Side-chain swaps in a minibinder for Mini-ribonuclease 3

The starting design was a 63-residue minibinder with two helices, and it had no well-defined resting place on its target, Mini-ribonuclease 3 from Paenibacillaceae. All structures and outcomes here were computed, not measured, and each effect came from comparing modelled interfaces.

Target sequence: MNGREEGSALLFHLPAKPPQLMNPVVLAYIGDAVYELLVRQYLISLPNQKSNHLHREATRYVSAKGQRAVLERWQPHLTEEEADVVRRGRNAKSGNPPKNADPADYRLATALESLVGYLYYEGRTGRLHELLRIGLGEEGSS

Starting design: SRAEVRRLQRGFAAASRADRDQVLVVLRAAAAGETGEAVDRDEERLGRLHNEKRSYKEQLYAQ

Computed backbone of the complex, before any changes:
């Protein structure tokens, strides 16, 4: 029995190859959606659910600068395996970033998404929850 | 070959971490060697689309 909550219902289709062999940009492709879902779940779990508040708070965490900051808070806690995924995502061939974008922000935001996608496909939802608490809770606990 | 790749993939789950790292290097090199130039172009295109989506998302969240 794996379907006791919505998390297991959201993984209906396994990837065609092991996540360790997946292109880091493909991992980021799914990780973008997963990370945003997790941030929204967190925000909706808090008392203030007015639309303008949710929008502003989500922006703090899902903007490129926000995702870079979250990843930086994760860095000291990553295993070697996780750090390798981040490094591959950061170094992926992404082409030029859009004009006026900070290239480091975009690369590191993508690296965060690669790791999220990786852990998601590995079924490591407890680890994702732990990292989320580190990235969203520790900095925002004050 | 596909048969060799599948054998290495099955062994991957049973291997120690050090052995997994080595198998992963071999499997990634095999994939790159088979479609290196096409894979590079495709990866760059996907990365560009990902960055464009992020830029659009940044604009929406700035509203």
């Amino acid at each position: 029995m794996n379907g006791r909550e919505e998390g297991s219902a959201l993984l209906f289709h396994l990837p065609a190859k092991p996540p360790q062999l997946m292109n880091p940009v493909v991992l980021a492709y799914i990780g973008d959606a997963v990370y945003e879902l997790l941030v929204r779940q967190y925000l909706i779990s808090l008392p203030n659910q007015k639309s303008n508040h949710l929008h502003r708070e989500a922006t703090r965490y899902v903007s490129a600068k926000g995702q870079r900051a979250v990843l930086e808070r994760w860095q000291p806690h990553l295993t070697e395996e996780e750090a390798d995924v981040v490094r591959r995502g950061r170094n992926a061939k992404s082409g030029n970033p859009p004009k006026n974008a900070d290239p480091a922000d975009y690369r590191l935001a993508t690296a965060l998404e690669s790791l999220v996608g990786y852990l998601y496909y590995e079924g490591r939802t407890g680890r994702l929850h732990e990292l989320l608490r580190i990235g969203l809770g520790e900095e925002g606990s004050s | 070959s596909r048969a060799e790749v599948r054998r290495l993939q099955r062994g991957f789950a049973a291997a120690s971490r050090a052995d997994r790292d080595q198998v992963l290097v071999v499997l990634r090199a095999a994939a790159a060697g088979e479609t290196g130039e096409a894979v590079d172009r495709d990866e760059e295109r996907l990365g560009r689309l990902h960055n464009e989506k992020r830029s659009y998302k940044e604009q929406l969240y700035a509203q």

Each trial made swaps in the best design so far, called the parent sequence, and was compared with it. Swaps always refer to binder residues.

Trial 1. N51L/E58Q weakened predicted binding. Both swaps lay in the second helix, where one replaced an amide with a hydrophobic side chain and the other removed a negative charge. Neither the parent sequence nor the variant had a reliable placement, so no particular contact could be blamed.

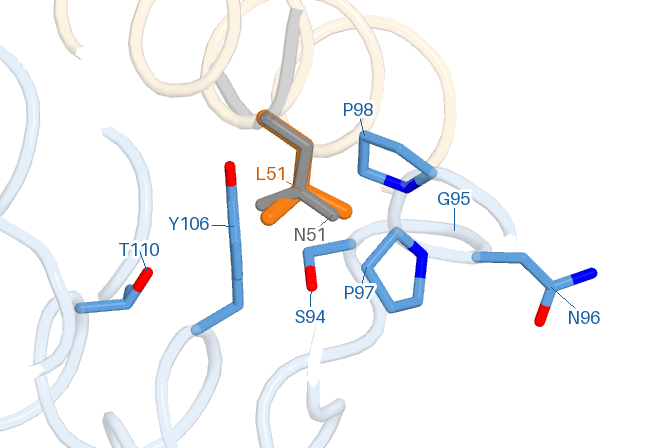
N51L is shown near target Pro98 and Tyr106, with the old side chain gray, the new one orange and target residues blue, as in all the close-ups. These views use one predicted model apiece and draw its polar contacts as dashes; only those that persist from model to model count as bonds in the text.

Trial 2. L24A/S55D left predicted binding essentially unchanged. It shortened a hydrophobic side chain in the first helix and added an acid to the second. The binder's position remained uncertain, so the result said little about either site, and the starting design stayed the parent sequence.

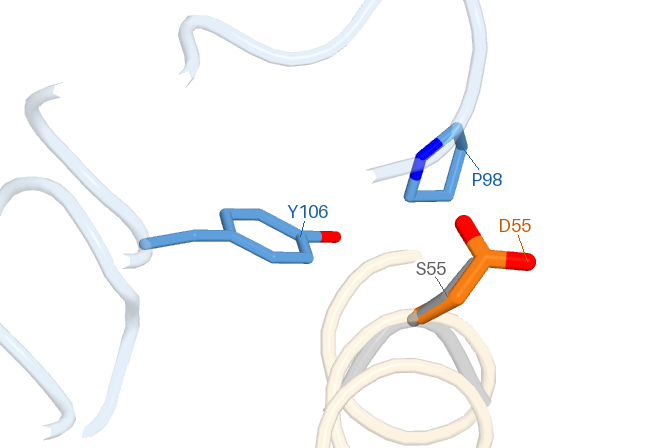
S55D is shown with target Pro98 and Tyr106.

Trial 3. With H50Y/K57H, predicted affinity decreased. In the second helix, an imidazole became a larger phenol, and a flexible, positively charged lysine became a shorter, mostly neutral histidine. With no dependable model of the complex before or after, contacts could not explain the loss.

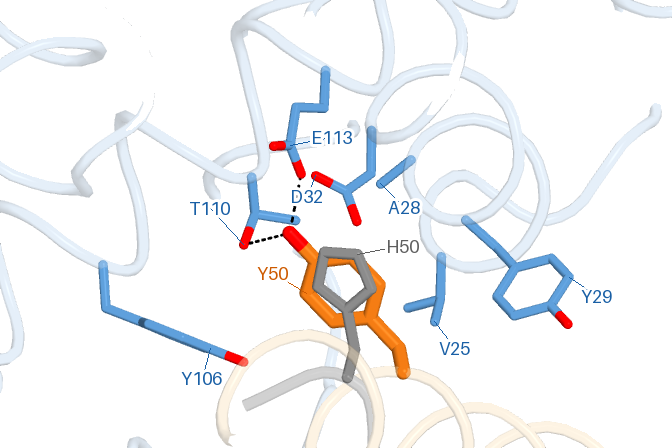
H50Y is shown among target Val25, Ala28, Tyr29 and Glu113.

Trial 4. R17Y/A38E gave a predicted gain. The binder now took up a defined position, with Tyr17 of its first helix lying against target Asp84 and Arg87, while Glu38 in the second helix found no consistent partner. An aromatic ring may have suited the neighborhood of Arg87 better than another positive charge, although the swaps were not tested separately. This variant became the parent sequence.

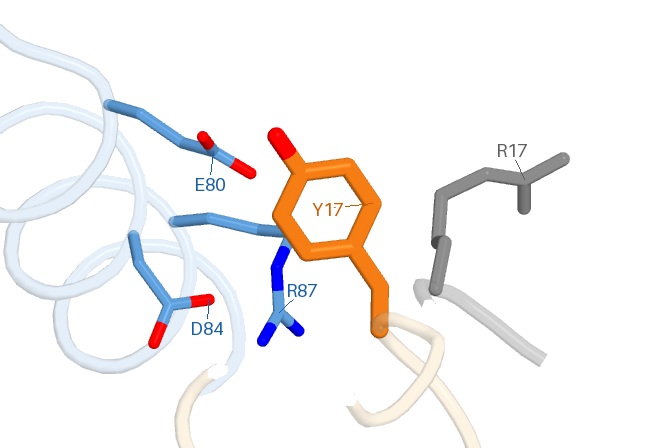
R17Y is shown with target Glu80, Asp84 and Arg87, the two binders superimposed.

Trial 5. D40G/E58V brought a large predicted loss. In the second helix, binder Asp40 had rested against target Lys93, and Glu58 had lain against target Ser63 while hydrogen-bonding to the backbone of Ala64. Valine's side chain could not accept that bond, and both glycine and valine tend to favor helices less than the residues they replaced. Either swap could have cost the binder its defined position.

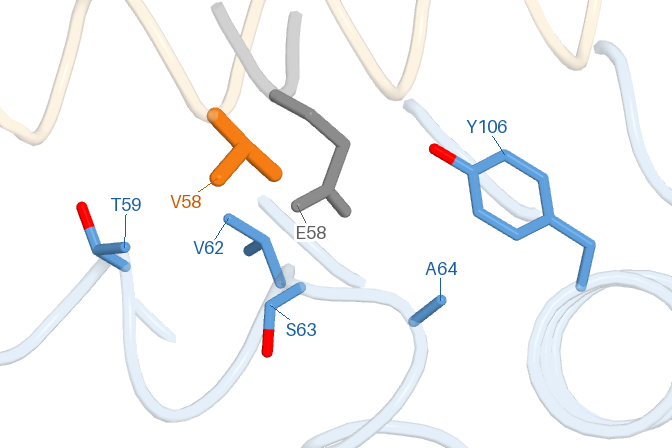
E58V is shown with target Ser63, Ala64 and Tyr106.

Trial 6. Q9Y/K57D was expected to hurt binding. Binder Gln9, in the first helix, had only grazed target Leu21, whereas Lys57 had formed salt bridges with target Asp32 and Glu36. Placing an acid opposite these acids was the likelier reason the variant had no reliable placement.

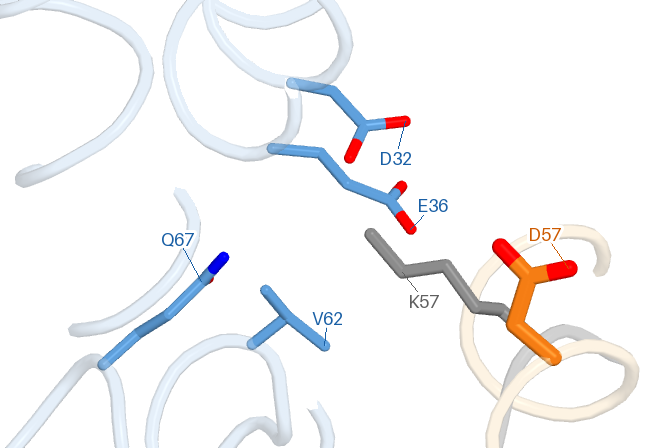
K57D is shown facing target Asp32 and Glu36.

Trial 7. After D42L/G47D, predicted binding was much stronger. In the second helix, binder Asp42 had brushed target Asn23, and Leu42 had no lasting contact. Gly47 had only skimmed target Val25 and Ser94, while Asp47 packed against Ser94 and hydrogen-bonded to the backbone of Gly95. The first helix also changed partners: binder Tyr17 left target Asp84 and Arg87, and binder Asp21 lost its salt bridge to Arg87. Instead, binder Arg20 met target Tyr29, and binder Val23 met target Val26 and Tyr29. The gain may have reflected this broader reseating, and neither swap alone could be credited. Both entered the parent sequence.

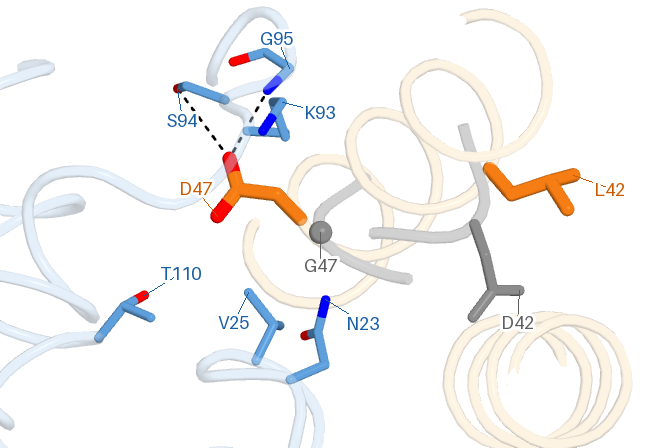
G47D and D42L are shown with target Asn23, Val25, Ser94 and Gly95.

Trial 8. Predicted affinity fell sharply with E44H/K57G. Binder Glu44, in the second helix, had lain along target loop residues Lys93 and Ser94. Binder Lys57 had paired with target Asp32 and Glu36 and leaned on Val62. Glycine offered neither charge nor packing surface, and histidine removed an acid beside a target lysine, so both swaps may have helped unseat the binder.

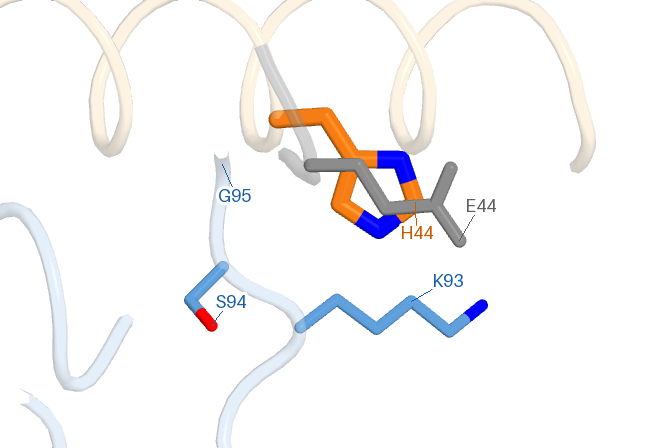
E44H is shown beside target Lys93, Ser94 and Gly95.

Trial 9. L27K/K57M made predicted binding much weaker, and the binder's position became uncertain. Its Leu27, in the first helix, had lightly touched target Val26, a poor partner for a charged group. Methionine kept much of Lys57's length but could not form its salt bridges to target Asp32 and Glu36. This suggested that a long chain alone was insufficient, though L27K may have shared the blame.

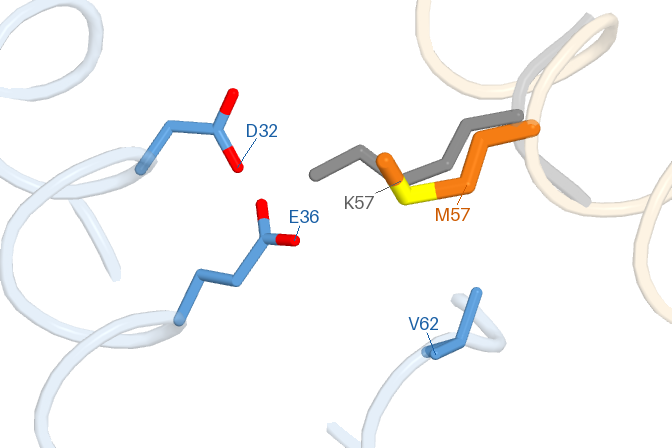
K57M is shown with target Asp32, Glu36 and Val62, the two binders superimposed.

Trial 10. A large predicted loss followed A30G/Y61P. Binder Ala30, in the first helix, had had marginal contact with target Lys17, and Tyr61, near the end of the second, had packed against target Val62. Proline removed the aromatic ring and a backbone hydrogen-bond donor, while glycine added flexibility. Lost packing and less stable helices could both account for the variant's failure to settle.

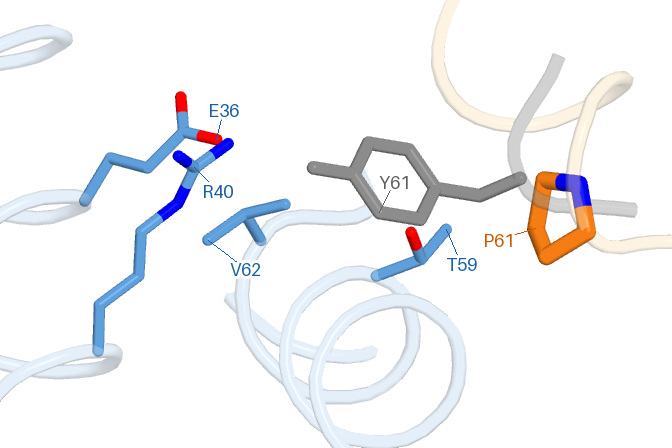
Y61P is shown with target Glu36, Arg40, Thr59 and Val62.

Trial 11. E44Y/K53G was expected to hurt binding badly. A bulky ring replaced binder Glu44 beside target Lys93 and Ser94, and glycine removed the salt bridge from binder Lys53 to target Asp32. No dependable placement remained. As in trial 8, a ring at position 44 came with the loss of a lysine in the second helix, so its own effect stayed unknown.

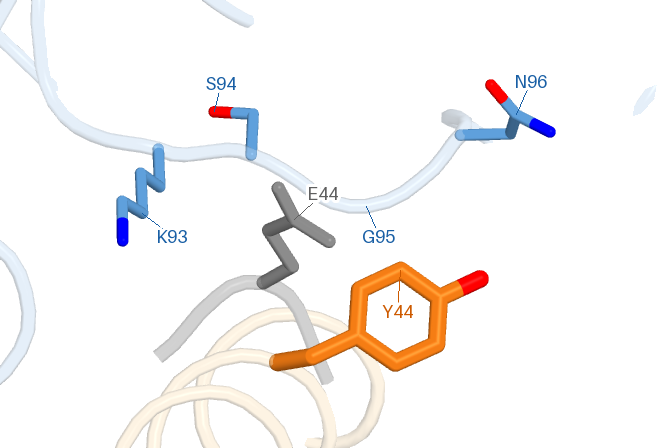
E44Y is shown along the target loop from Lys93 to Asn96.

Trial 12. With N51S/K57E, predicted affinity decreased steeply and the binder lost its defined position. Its Asn51 had packed against target Pro98 and Tyr106, which the shorter serine might not reach. Glutamate reversed the charge of Lys57 opposite target Asp32 and Glu36, probably turning attraction into repulsion, as aspartate may have done earlier.

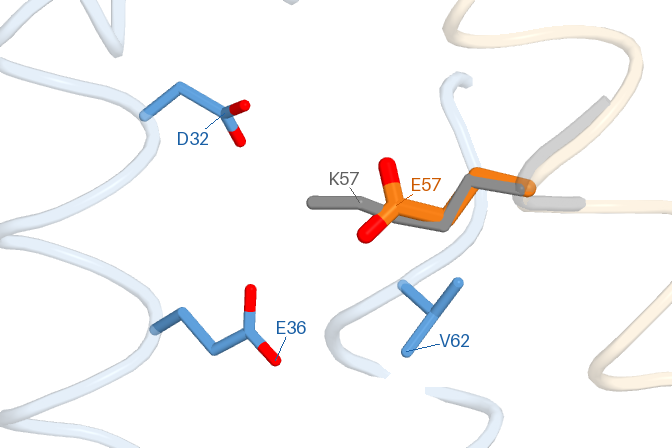
K57E is shown with target Asp32, Glu36 and Val62, the two binders superimposed.

Trial 13. N51I/R54I produced a large predicted loss. Besides binder Asn51's packing on target Pro98 and Tyr106, the swaps put an extensive network at stake. Binder Arg54, in the second helix, had hydrogen-bonded to target Gln67 and Thr110, lain against Tyr106 and Ala109, and formed a salt bridge with Glu113. Isoleucine could supply hydrophobic surface but none of those polar bonds, a plausible reason the variant found no stable seat.

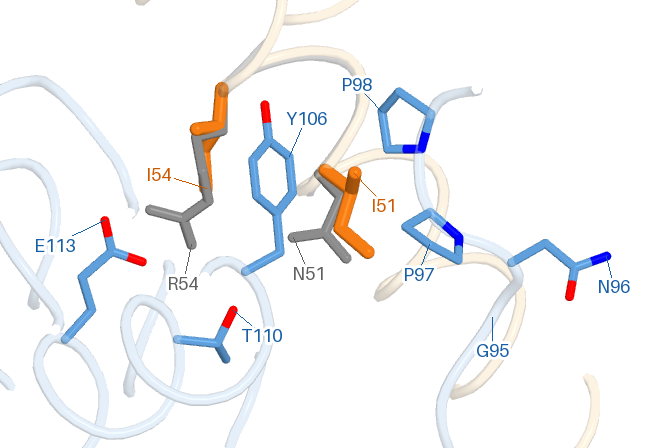
R54I and N51I are shown with target Pro98, Tyr106, Thr110 and Glu113, the two binders superimposed.

Trial 14. Predicted binding was far weaker with R54S/E58Q, and the placement was again uncertain. Serine was polar but lacked the reach and charge that had linked binder Arg54 to target Gln67, Thr110 and Glu113. Binder Glu58 had packed against target Ser63 and Tyr106, with hydrogen bonds to Tyr106 and the Ala64 backbone. Glutamine kept its shape but was a weaker acceptor. The arginine swap looked the more disruptive, though the pair could not be separated.

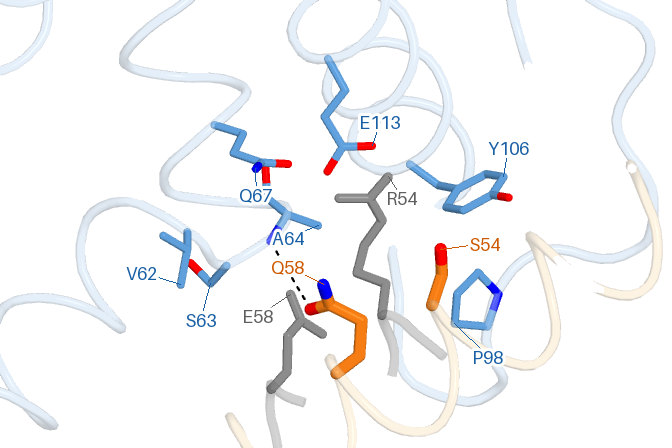
E58Q and R54S are shown with target Ser63, Ala64, Gln67, Tyr106 and Glu113.

Trial 15. D40E/H50L greatly reduced predicted affinity. Binder Asp40 had packed against target Lys93 and formed a salt bridge with it, and glutamate kept that charge on a longer chain. Binder His50 had rested on target Val25 and Ala28 while hydrogen-bonding to Glu113. Leucine could not make that bond, which may explain why the binder no longer held a clear position.

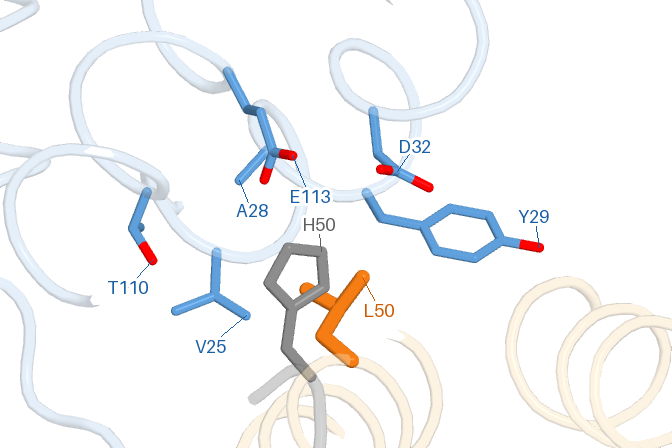
H50L is shown with target Val25, Ala28 and Glu113.

Trial 16. V26L/K57G also led to a large predicted loss, with no reliable placement. Binder Val26, in the first helix, had only brushed target Asn23 and Val26, and leucine was a modest enlargement. Glycine again stripped away binder Lys57's contacts with target Asp32, Glu36 and Val62. A similar result beside a different companion swap strengthened the inference that this lysine mattered.

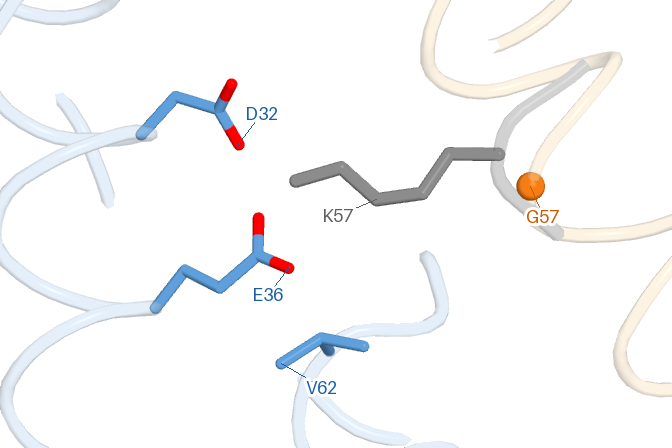
K57G is shown with target Asp32, Glu36 and Val62.

Trial 17. With D47G/K53R, predicted affinity increased. Returning binder position 47 to glycine gave up the aspartate's bond to the target Gly95 backbone and left only light contact with Val25, Lys93 and Ser94. Binder Glu44 now hydrogen-bonded to that backbone instead. Binder Arg53 kept the salt bridge that lysine had made to target Asp32. Elsewhere, binder Asp19 gained packing on target Tyr29, while binder Asp40 and Glu43 stopped packing on target Lys93. Glycine may have let the loop sit differently, or arginine may have paired better with the acid. Asp47 was evidently dispensable in this setting, and the variant became the parent sequence.

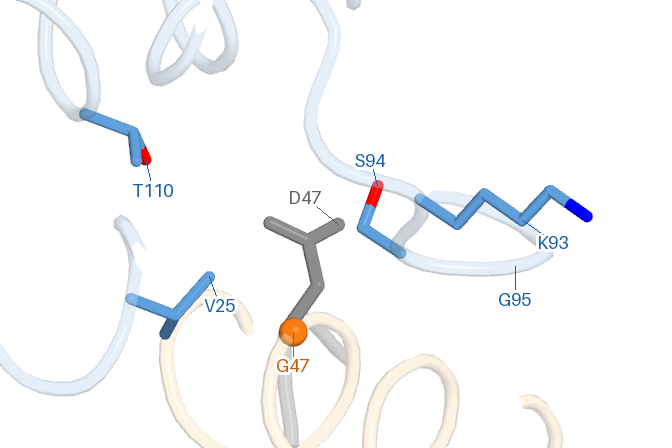
D47G is shown with target Val25, Lys93, Ser94 and Gly95.

Trial 18. L42D/H50F made predicted binding much weaker and left the binder without a defined position. Phenylalanine retained a ring to offer target Val25 and Ala28 but could not reproduce binder His50's hydrogen bond to Glu113. Binder Leu42 had had no regular target contact, yet restoring aspartate could have acted indirectly, since leucine generally favors a helix more.

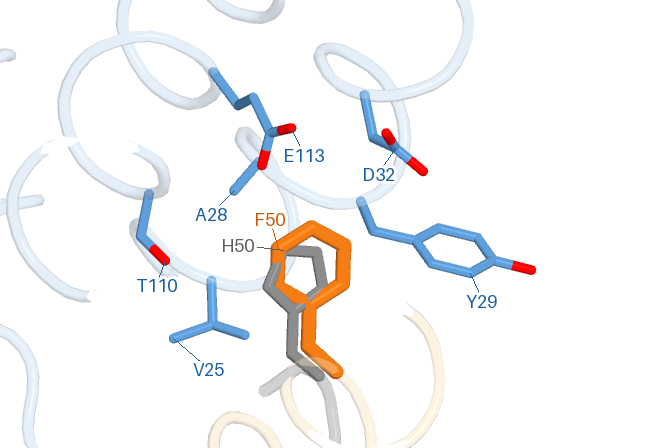
H50F is shown with target Val25, Ala28 and Glu113.

The best design overall came from trial 17 and carried R17Y/A38E/D42L/K53R relative to the start. Its predicted binding was far stronger, and its interface was modelled with confidence.

Final design: SRAEVRRLQRGFAAASYADRDQVLVVLRAAAAGETGEEVDRLEERLGRLHNERRSYKEQLYAQ

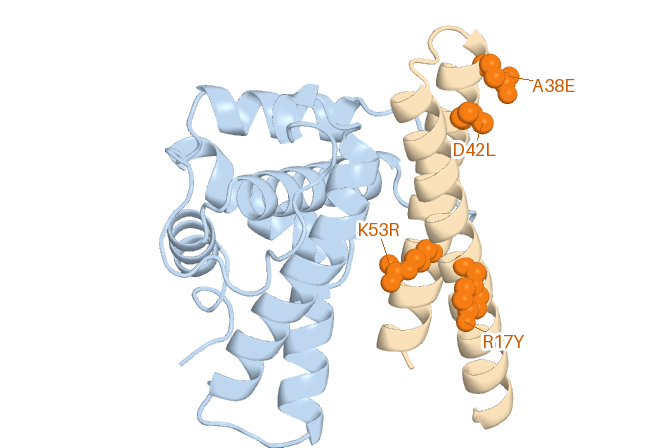
The whole final complex is shown with the target pale blue, the binder pale orange and side chains that differ from the start as orange spheres.

The predictions favored a binder whose second helix carried most of the interface, with positive charges opposite the target's acids. Lys57 bridged to target Asp32 and Glu36, arginine or lysine at position 53 met Asp32, and Arg54 reached Glu113 while bonding to Gln67 and Thr110. They also favored side chains that combined packing with hydrogen bonding: His50 between target Val25, Ala28 and Glu113, Glu58 at the target Ala64 backbone and Tyr106, and Tyr61 on target Ala58 and Val62 with a bond to Glu36.

Around this core, binder Asn51 and Ser55 lay against target Pro98, Glu44 held the target loop from Lys93 to Gly95, and Leu46 covered target Val25. Glycine sufficed at position 47. In the first helix, Asp19, Arg20, Val23 and Leu27 supplied packing over the patch formed by target Val26 and Tyr29. Binder Tyr17, Glu38 and Leu42 had no steady contacts in the final interface, so any benefit from them was probably indirect.

The predictions argued against removing or reversing the positive charges at positions 53, 54 and 57, and against replacing His50, Asn51 or Glu58, even with residues of similar shape. Glycine or proline in place of a firmly contacting helical side chain was likewise disfavored. Because every swap was tested with a companion, these preferences remained inferences, best supported at position 57, where every replacement accompanied a predicted loss.